Shaping a nanobody against an XkdX family protein

The site on this XkdX family protein from Bacillota poses a problem of mixed chemistry. Its helices set aromatic rings among lysines, an aspartate and small polar side chains, so a binder must cover greasy surface without burying charges unpaired. The structures here are modelled, and every effect on binding is a prediction drawn from them, not a measurement.

Target sequence: MTFKQAFFKIYDRKINAGEITFSQTGIKKDDFTRLCTEEGFVFDEETLEKISVTMKLTEAEKTMLSDTLEKDIVSK

Starting nanobody: QVQLVESGGGLVQAGGSLRLSCAASGSIGIIYLRGWYRQAPGKQRELVAAILHGVGIEYADSVKGRFTLSRDNAKNTVYLQMNSLKPEDTAVYYCNVATLRSYWGQGTQVTVSS

Structure prediction before any mutation:
Amino acid sequence: MTFKQAFFKIYDRKINAGEITFSQTGIKKDDFTRLCTEEGFVFDEETLEKISVTMKLTEAEKTMLSDTLEKDIVSK
Amino acid sequence: QVQLVESGGGLVQAGGSLRLSCAASGSIGIIYLRGWYRQAPGKQRELVAAILHGVGIEYADSVKGRFTLSRDNAKNTVYLQMNSLKPEDTAVYYCNVATLRSYWGQGTQVTVSS
Repeated sequence: MTFKQAFFKIYDRKINAGEITFSQTGIKKDDFTRLCTEEGFVFDEETLEKISVTMKLTEAEKTMLSDTLEKDIVSK
Repeated sequence: QVQLVESGGGLVQAGGSLRLSCAASGSIGIIYLRGWYRQAPGKQRELVAAILHGVGIEYADSVKGRFTLSRDNAKNTVYLQMNSLKPEDTAVYYCNVATLRSYWGQGTQVTVSS
């Protein structure tokens, strides 16, 4: 599972459930479009830390995202 | 698994109008971005107009007030109405649909003569 796949799985569920709005996330629109269109794009550390709070991430969701970043580093 | 059919490009005089269409078909999951990018010779591809999931419609500053993005959900199609065209709008216009994968059309040439 890529970072994009994990992020959008969480984002879509929370948006559709009404738990968050895009503006609440604090994600820059430019970064959102890059995530959509650029292969391998991931948010920077500052944004990742912000969304863990603003998107009300559970520990399972935080782990799902962080595992995708560790895979990218360790991937052979 | 998504196929895109673009249409509507061409040659037009400055001040004129064109309407681009992009129909999507196939195994379409959740769409996170759908709209149009353009690329002029020697320049990077840039966003023109797109519907962003959970956000709304976004336009490049250079086209605000002149271009209008719309959709027909029954036909799974987006349209870009391009009014008051300028020579600087000359570019290849690409339809983009981003699900978990990004899908691009083959591009349609728009040429605006002075």

Numbering is sequential along each chain, not by an antibody scheme. Each round edits the baseline, the best design so far.

1. What does Y32K + V55Q do to the starting design? Predicted affinity is far lower. The binder's Tyr32 (CDR1) lies against target Phe8, and its Val55 (CDR2) against target Phe22 and Lys29. The variant finds no reliable pose. Making both nonpolar contacts more polar may be the cause, but their effects cannot be separated.

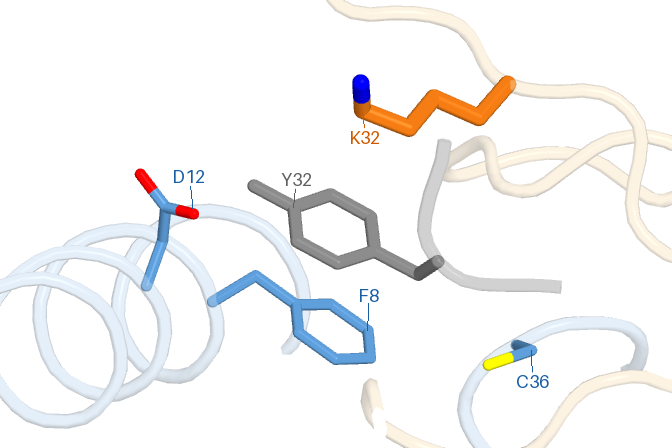
Y32K, laid onto the earlier design's pose near target Phe8, Asp12 and Cys36, with the old side chain gray, the new one orange and target residues blue. Dashes in these pictures mark polar contacts in a single prediction; the description keeps to bonds found in a majority of the models.

2. How does H53K fare in CDR2? It is a better predicted binder and becomes the baseline. His53 packs on target Tyr11 and hydrogen-bonds to target Asp12. Lysine gives up that packing but keeps a backbone hydrogen bond to Tyr11 and forms a salt bridge with Asp12, where a full positive charge probably suits the carboxylate better. The binder's Leu33 also gains contact with target Thr37.

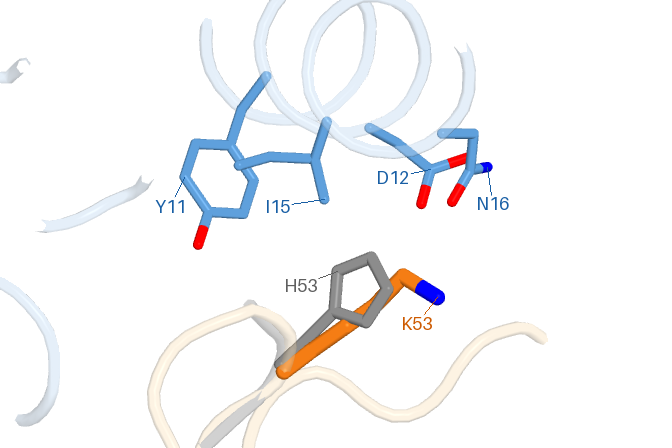
H53K beside target Tyr11, Asp12, Ile15 and Asn16.

3. What comes of L33F in CDR1? It is expected to hurt, so leucine stays. Both side chains touch target Thr33, Cys36 and Thr37, and the binder's Val55 even adds contact with target Phe32. The contacts do not explain the decline.

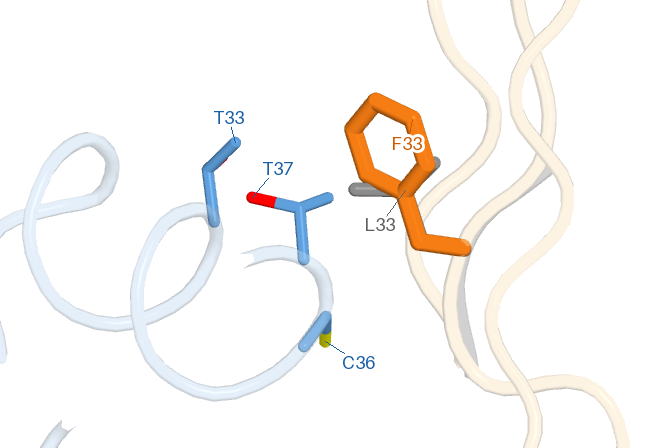
L33F with target Thr33, Cys36 and Thr37.

4. What happens with G54M + E58S in CDR2? The pair is predicted to destabilize the complex severely and is dropped. In the baseline, Gly54 grazes target Tyr11, Ile15 and Phe22, while Glu58 forms a salt bridge with target Lys29. With no dependable model of the variant, crowding by methionine and loss of the charge pair both remain possible causes.

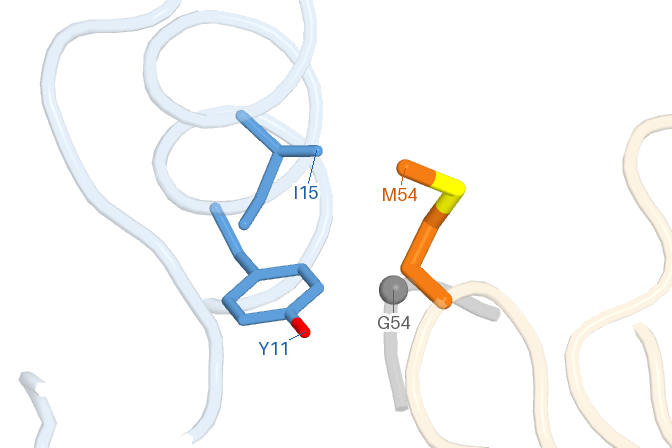
G54M near target Tyr11 and Ile15.

5. What is the effect of L52N in CDR2? The modelled interface deteriorates sharply, and the baseline stands. Leu52 rests on target Phe32 and Thr33, whereas the asparagine variant has no convincing pose. A polar amide is probably a poor substitute for hydrocarbon against that ring.

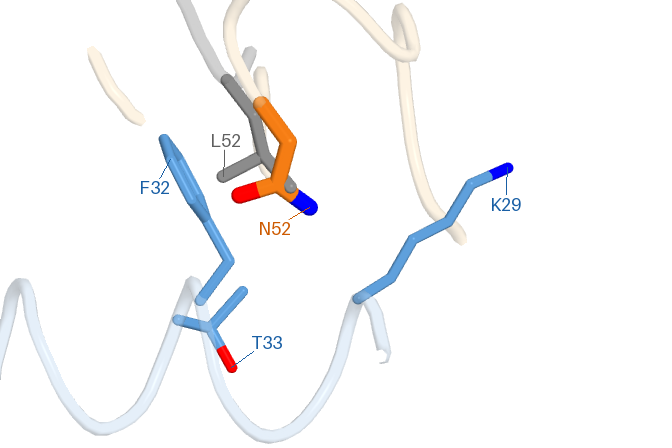
L52N, laid onto the earlier design's pose near target Lys29, Phe32 and Thr33.

6. How does K53E + A98M turn out? It is a much poorer predicted binder and is set aside. Lys53 pairs with target Asp12, and Ala98 in CDR3 sits against target Cys36. The variant cannot be placed with confidence. Glutamate may repel Asp12 and methionine may be too bulky, but neither is tested alone.

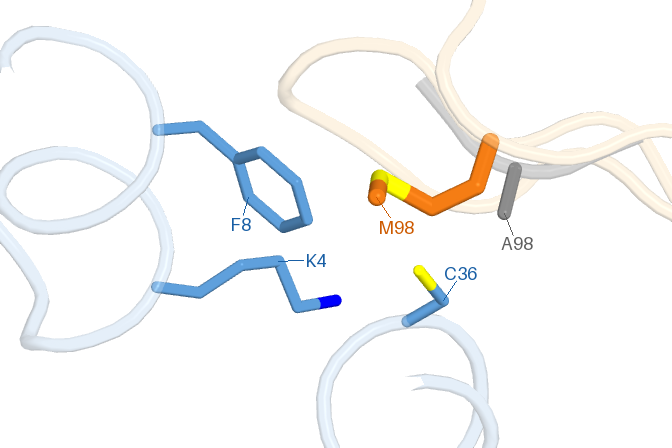
A98M near target Lys4, Phe8 and Cys36.

7. What follows from E58D? Predicted affinity is lower, so glutamate remains. Aspartate has the same charge but is one carbon shorter, and the salt bridge and packing with target Lys29 dwindle to a faint touch. The binder's Leu52 also loses target Thr33, while its Val55 gains target Phe32.

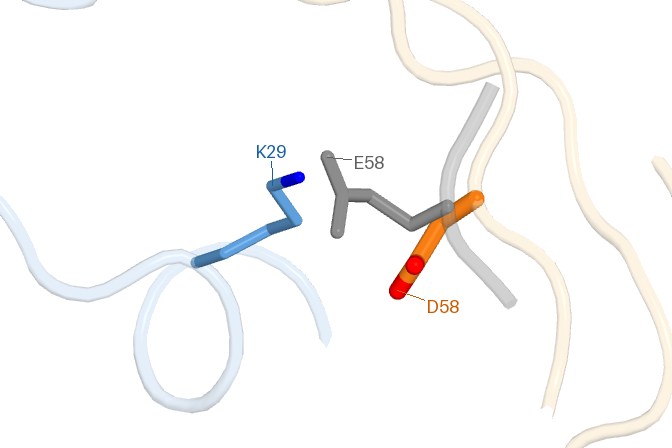
E58D beside target Lys29.

8. And L33I? The modelled interface deteriorates, and the edit is not kept. Isoleucine retains target Thr33 and Cys36 but misses Thr37. Since phenylalanine touches all three and also does worse, leucine's particular shape seems to matter more than hydrophobicity alone.

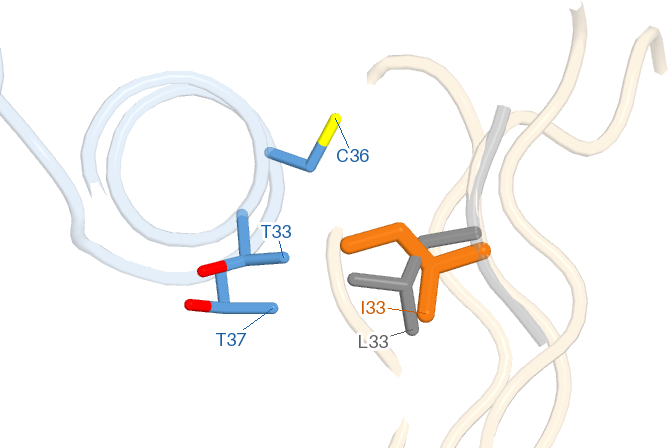
L33I with target Thr33, Cys36 and Thr37.

9. Where does Y32F + A98S lead? Predicted affinity is far higher, and both edits enter the baseline. Without the tyrosine hydroxyl, the binder's ring at 32 extends its packing from target Phe8 to Tyr11 and Asp12. Ser98 keeps alanine's contact with target Cys36 and adds a hydrogen bond to its backbone. The binder's Ile30 now meets target Asp12, though its Thr99 and Leu100 lose backbone hydrogen bonds to target Lys4. Either edit, or both, could account for the gain.

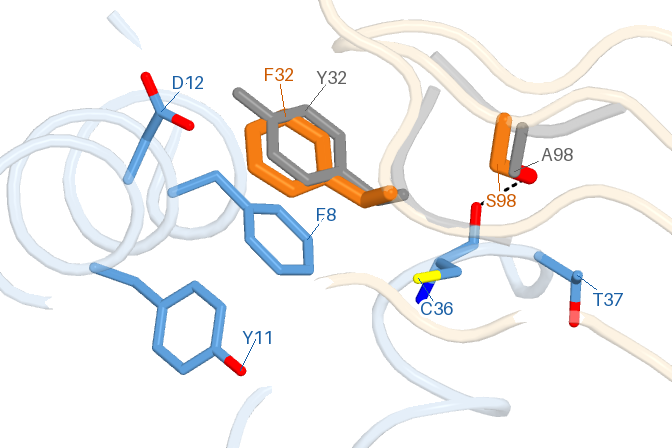
Y32F + A98S with target Phe8, Tyr11, Asp12, Cys36 and Thr37.

10. What does N96L bring to CDR3? It is expected to hurt and is left out. Leucine packs on target Thr37, which asparagine only brushes. The binder's Ser98 and Ser102 also gain hydrogen bonds to target Lys4, and Ser102 another to the backbone of target Cys36. These added contacts leave the result unexplained.

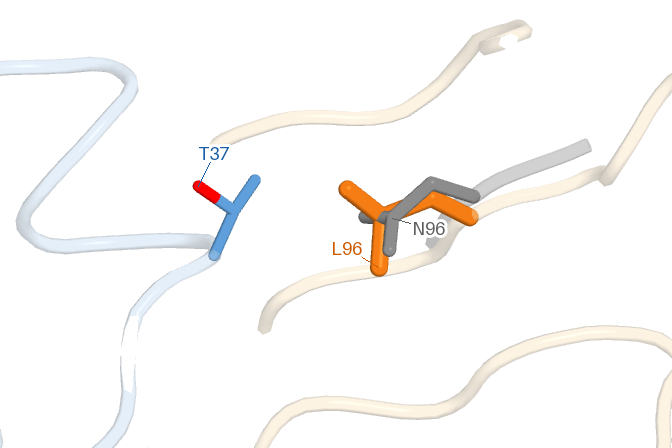
N96L beside target Thr37.

11. How does E58D behave on the current baseline? Predicted affinity is essentially unchanged, and Glu58 stays. The salt bridge with target Lys29 disappears again, but this time Leu52 keeps its contacts. The value of that bridge apparently depends on the rest of the interface.

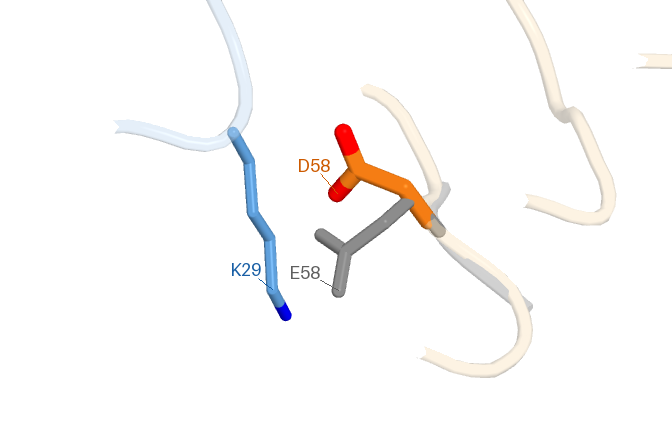
E58D with target Lys29.

12. What results from I30Y + F32K in CDR1? The modelled interface deteriorates greatly, and neither edit is retained. Tyr30 makes no lasting contact where isoleucine touches target Asp12. Lys32 still lies on target Phe8 but loses Tyr11, and it forms a salt bridge with Asp12 while Lys53 loses its own. The two binder lysines may compete for one carboxylate, though the blame cannot be assigned to one edit. New contacts from the binder's Thr99 to target Lys4 and from Leu100 to target Phe8 do not compensate.

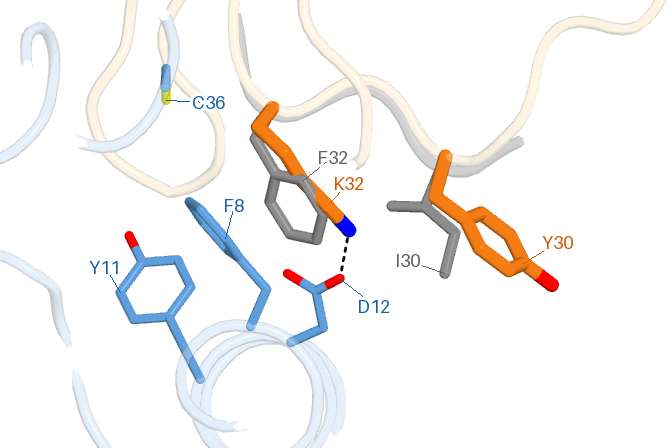
I30Y + F32K with target Phe8, Tyr11, Asp12 and Cys36.

13. What about I30M? It is about as good a predicted binder, so the baseline holds. Methionine leans on target Asp12 as isoleucine does, and neither offers the carboxylate a polar partner.

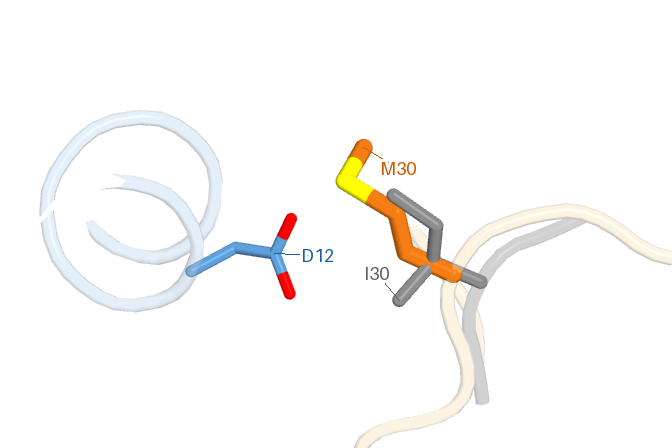
I30M beside target Asp12.

14. How does L52F work out? It is predicted to destabilize the complex strongly, and leucine is kept. The ring still meets target Phe32 and Thr33, but the binder's Val55 loses target Lys29 and its framework Tyr37 gains target Thr33. The extra bulk may shift the fit. Taken with the asparagine result, this suggests that both size and nonpolar character count here.

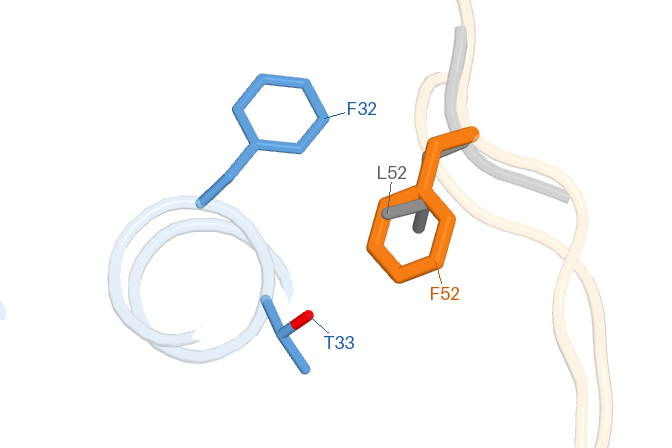
L52F with target Phe32 and Thr33.

15. What does I30S change? It is expected to help and joins the baseline. Serine replaces simple packing on target Asp12 with a hydrogen bond, and the binder's Leu100 gains contact with target Lys9. A short donor seems to suit this spot, since methionine brings no gain and the much longer tyrosine makes no stable contact.

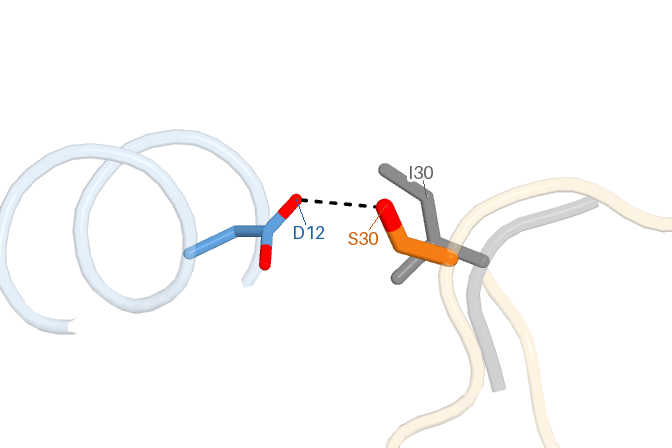
I30S beside target Asp12.

16. What is the outcome of V55F + S98V? Predicted affinity is much lower, and the pair is discarded. Phe55 keeps valine's contacts with target Phe22 and Lys29, while the binder's Lys53 gains target Ile15 and its Gly54 forms a backbone hydrogen bond with Phe22. Val98 still touches target Cys36 but lacks serine's hydrogen bond. That loss or the bulk at 55 could be responsible.

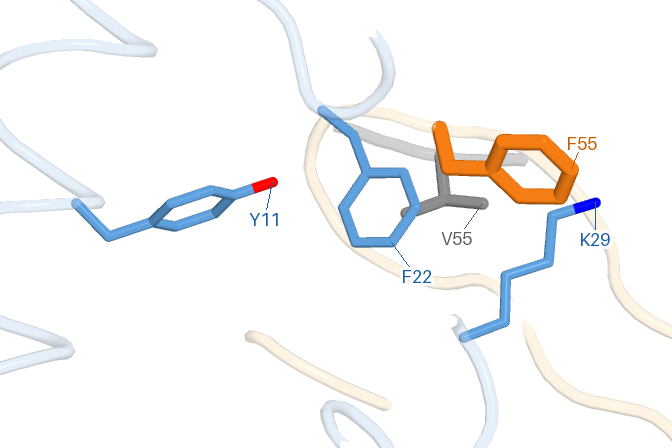
V55F with target Tyr11, Phe22 and Lys29.

17. How does F32D affect the design? It is a far poorer predicted binder, so phenylalanine stays. The ring spans target Phe8, Tyr11 and Asp12, whereas aspartate holds no consistent contact. It probably both forfeits aromatic packing and brings a like charge toward Asp12.

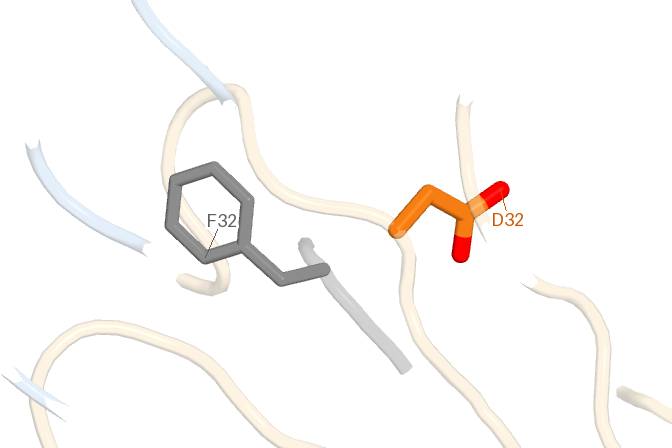
F32D, with the old binder laid onto the new pose and no target residue near enough to draw.

The best design is the one from round 15, carrying I30S + Y32F + H53K + A98S. It is a far better predicted binder than the start, with a confidently modelled interface.

Final sequence: QVQLVESGGGLVQAGGSLRLSCAASGSIGSIFLRGWYRQAPGKQRELVAAILKGVGIEYADSVKGRFTLSRDNAKNTVYLQMNSLKPEDTAVYYCNVSTLRSYWGQGTQVTVSS

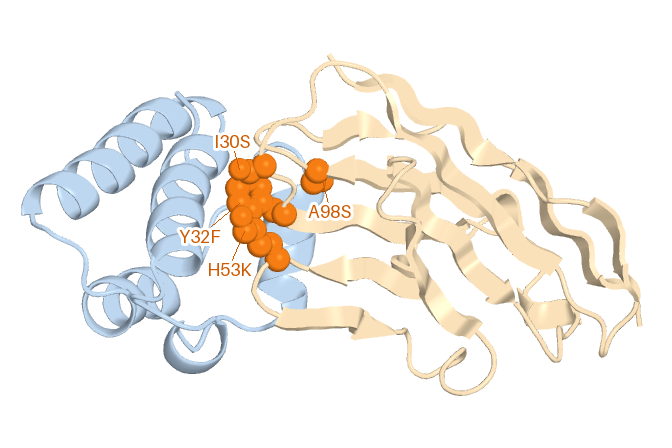
The whole final complex, with the target pale blue, the binder pale orange and side chains that differ from the start as orange spheres.

What does this target want from a binder? The predictions favor a phenylalanine at binder position 32, spread over target Phe8, Tyr11 and Asp12. They also favor two partners for Asp12: a short donor at 30 and a lysine at 53, which in the final model reaches target Asn16 too. Leucines are preferred at 33, against target Thr33 and Cys36, and at 52, against target Phe32 and Thr33.

Serine at 98, bonded to the backbone of target Cys36, and valine at 55, on target Phe22 and Lys29, belong to the favored design, though neither position is varied alone. Glu58 pairs with target Lys29, but aspartate there costs something in only one of two settings. The binder's Leu100 on target Gln5 and Lys9, and its Tyr37 and Trp104 on target Thr37, complete the interface untested.

The predictions argue against an acid at 32, aromatic bulk at 33 or 52, isoleucine at 33, a polar amide at 52 and leucine at 96. Lysine at 32 and glutamate at 53 are also suspect, though they appear only in paired edits. Matching shape and polarity seems to count for more here than adding contacts.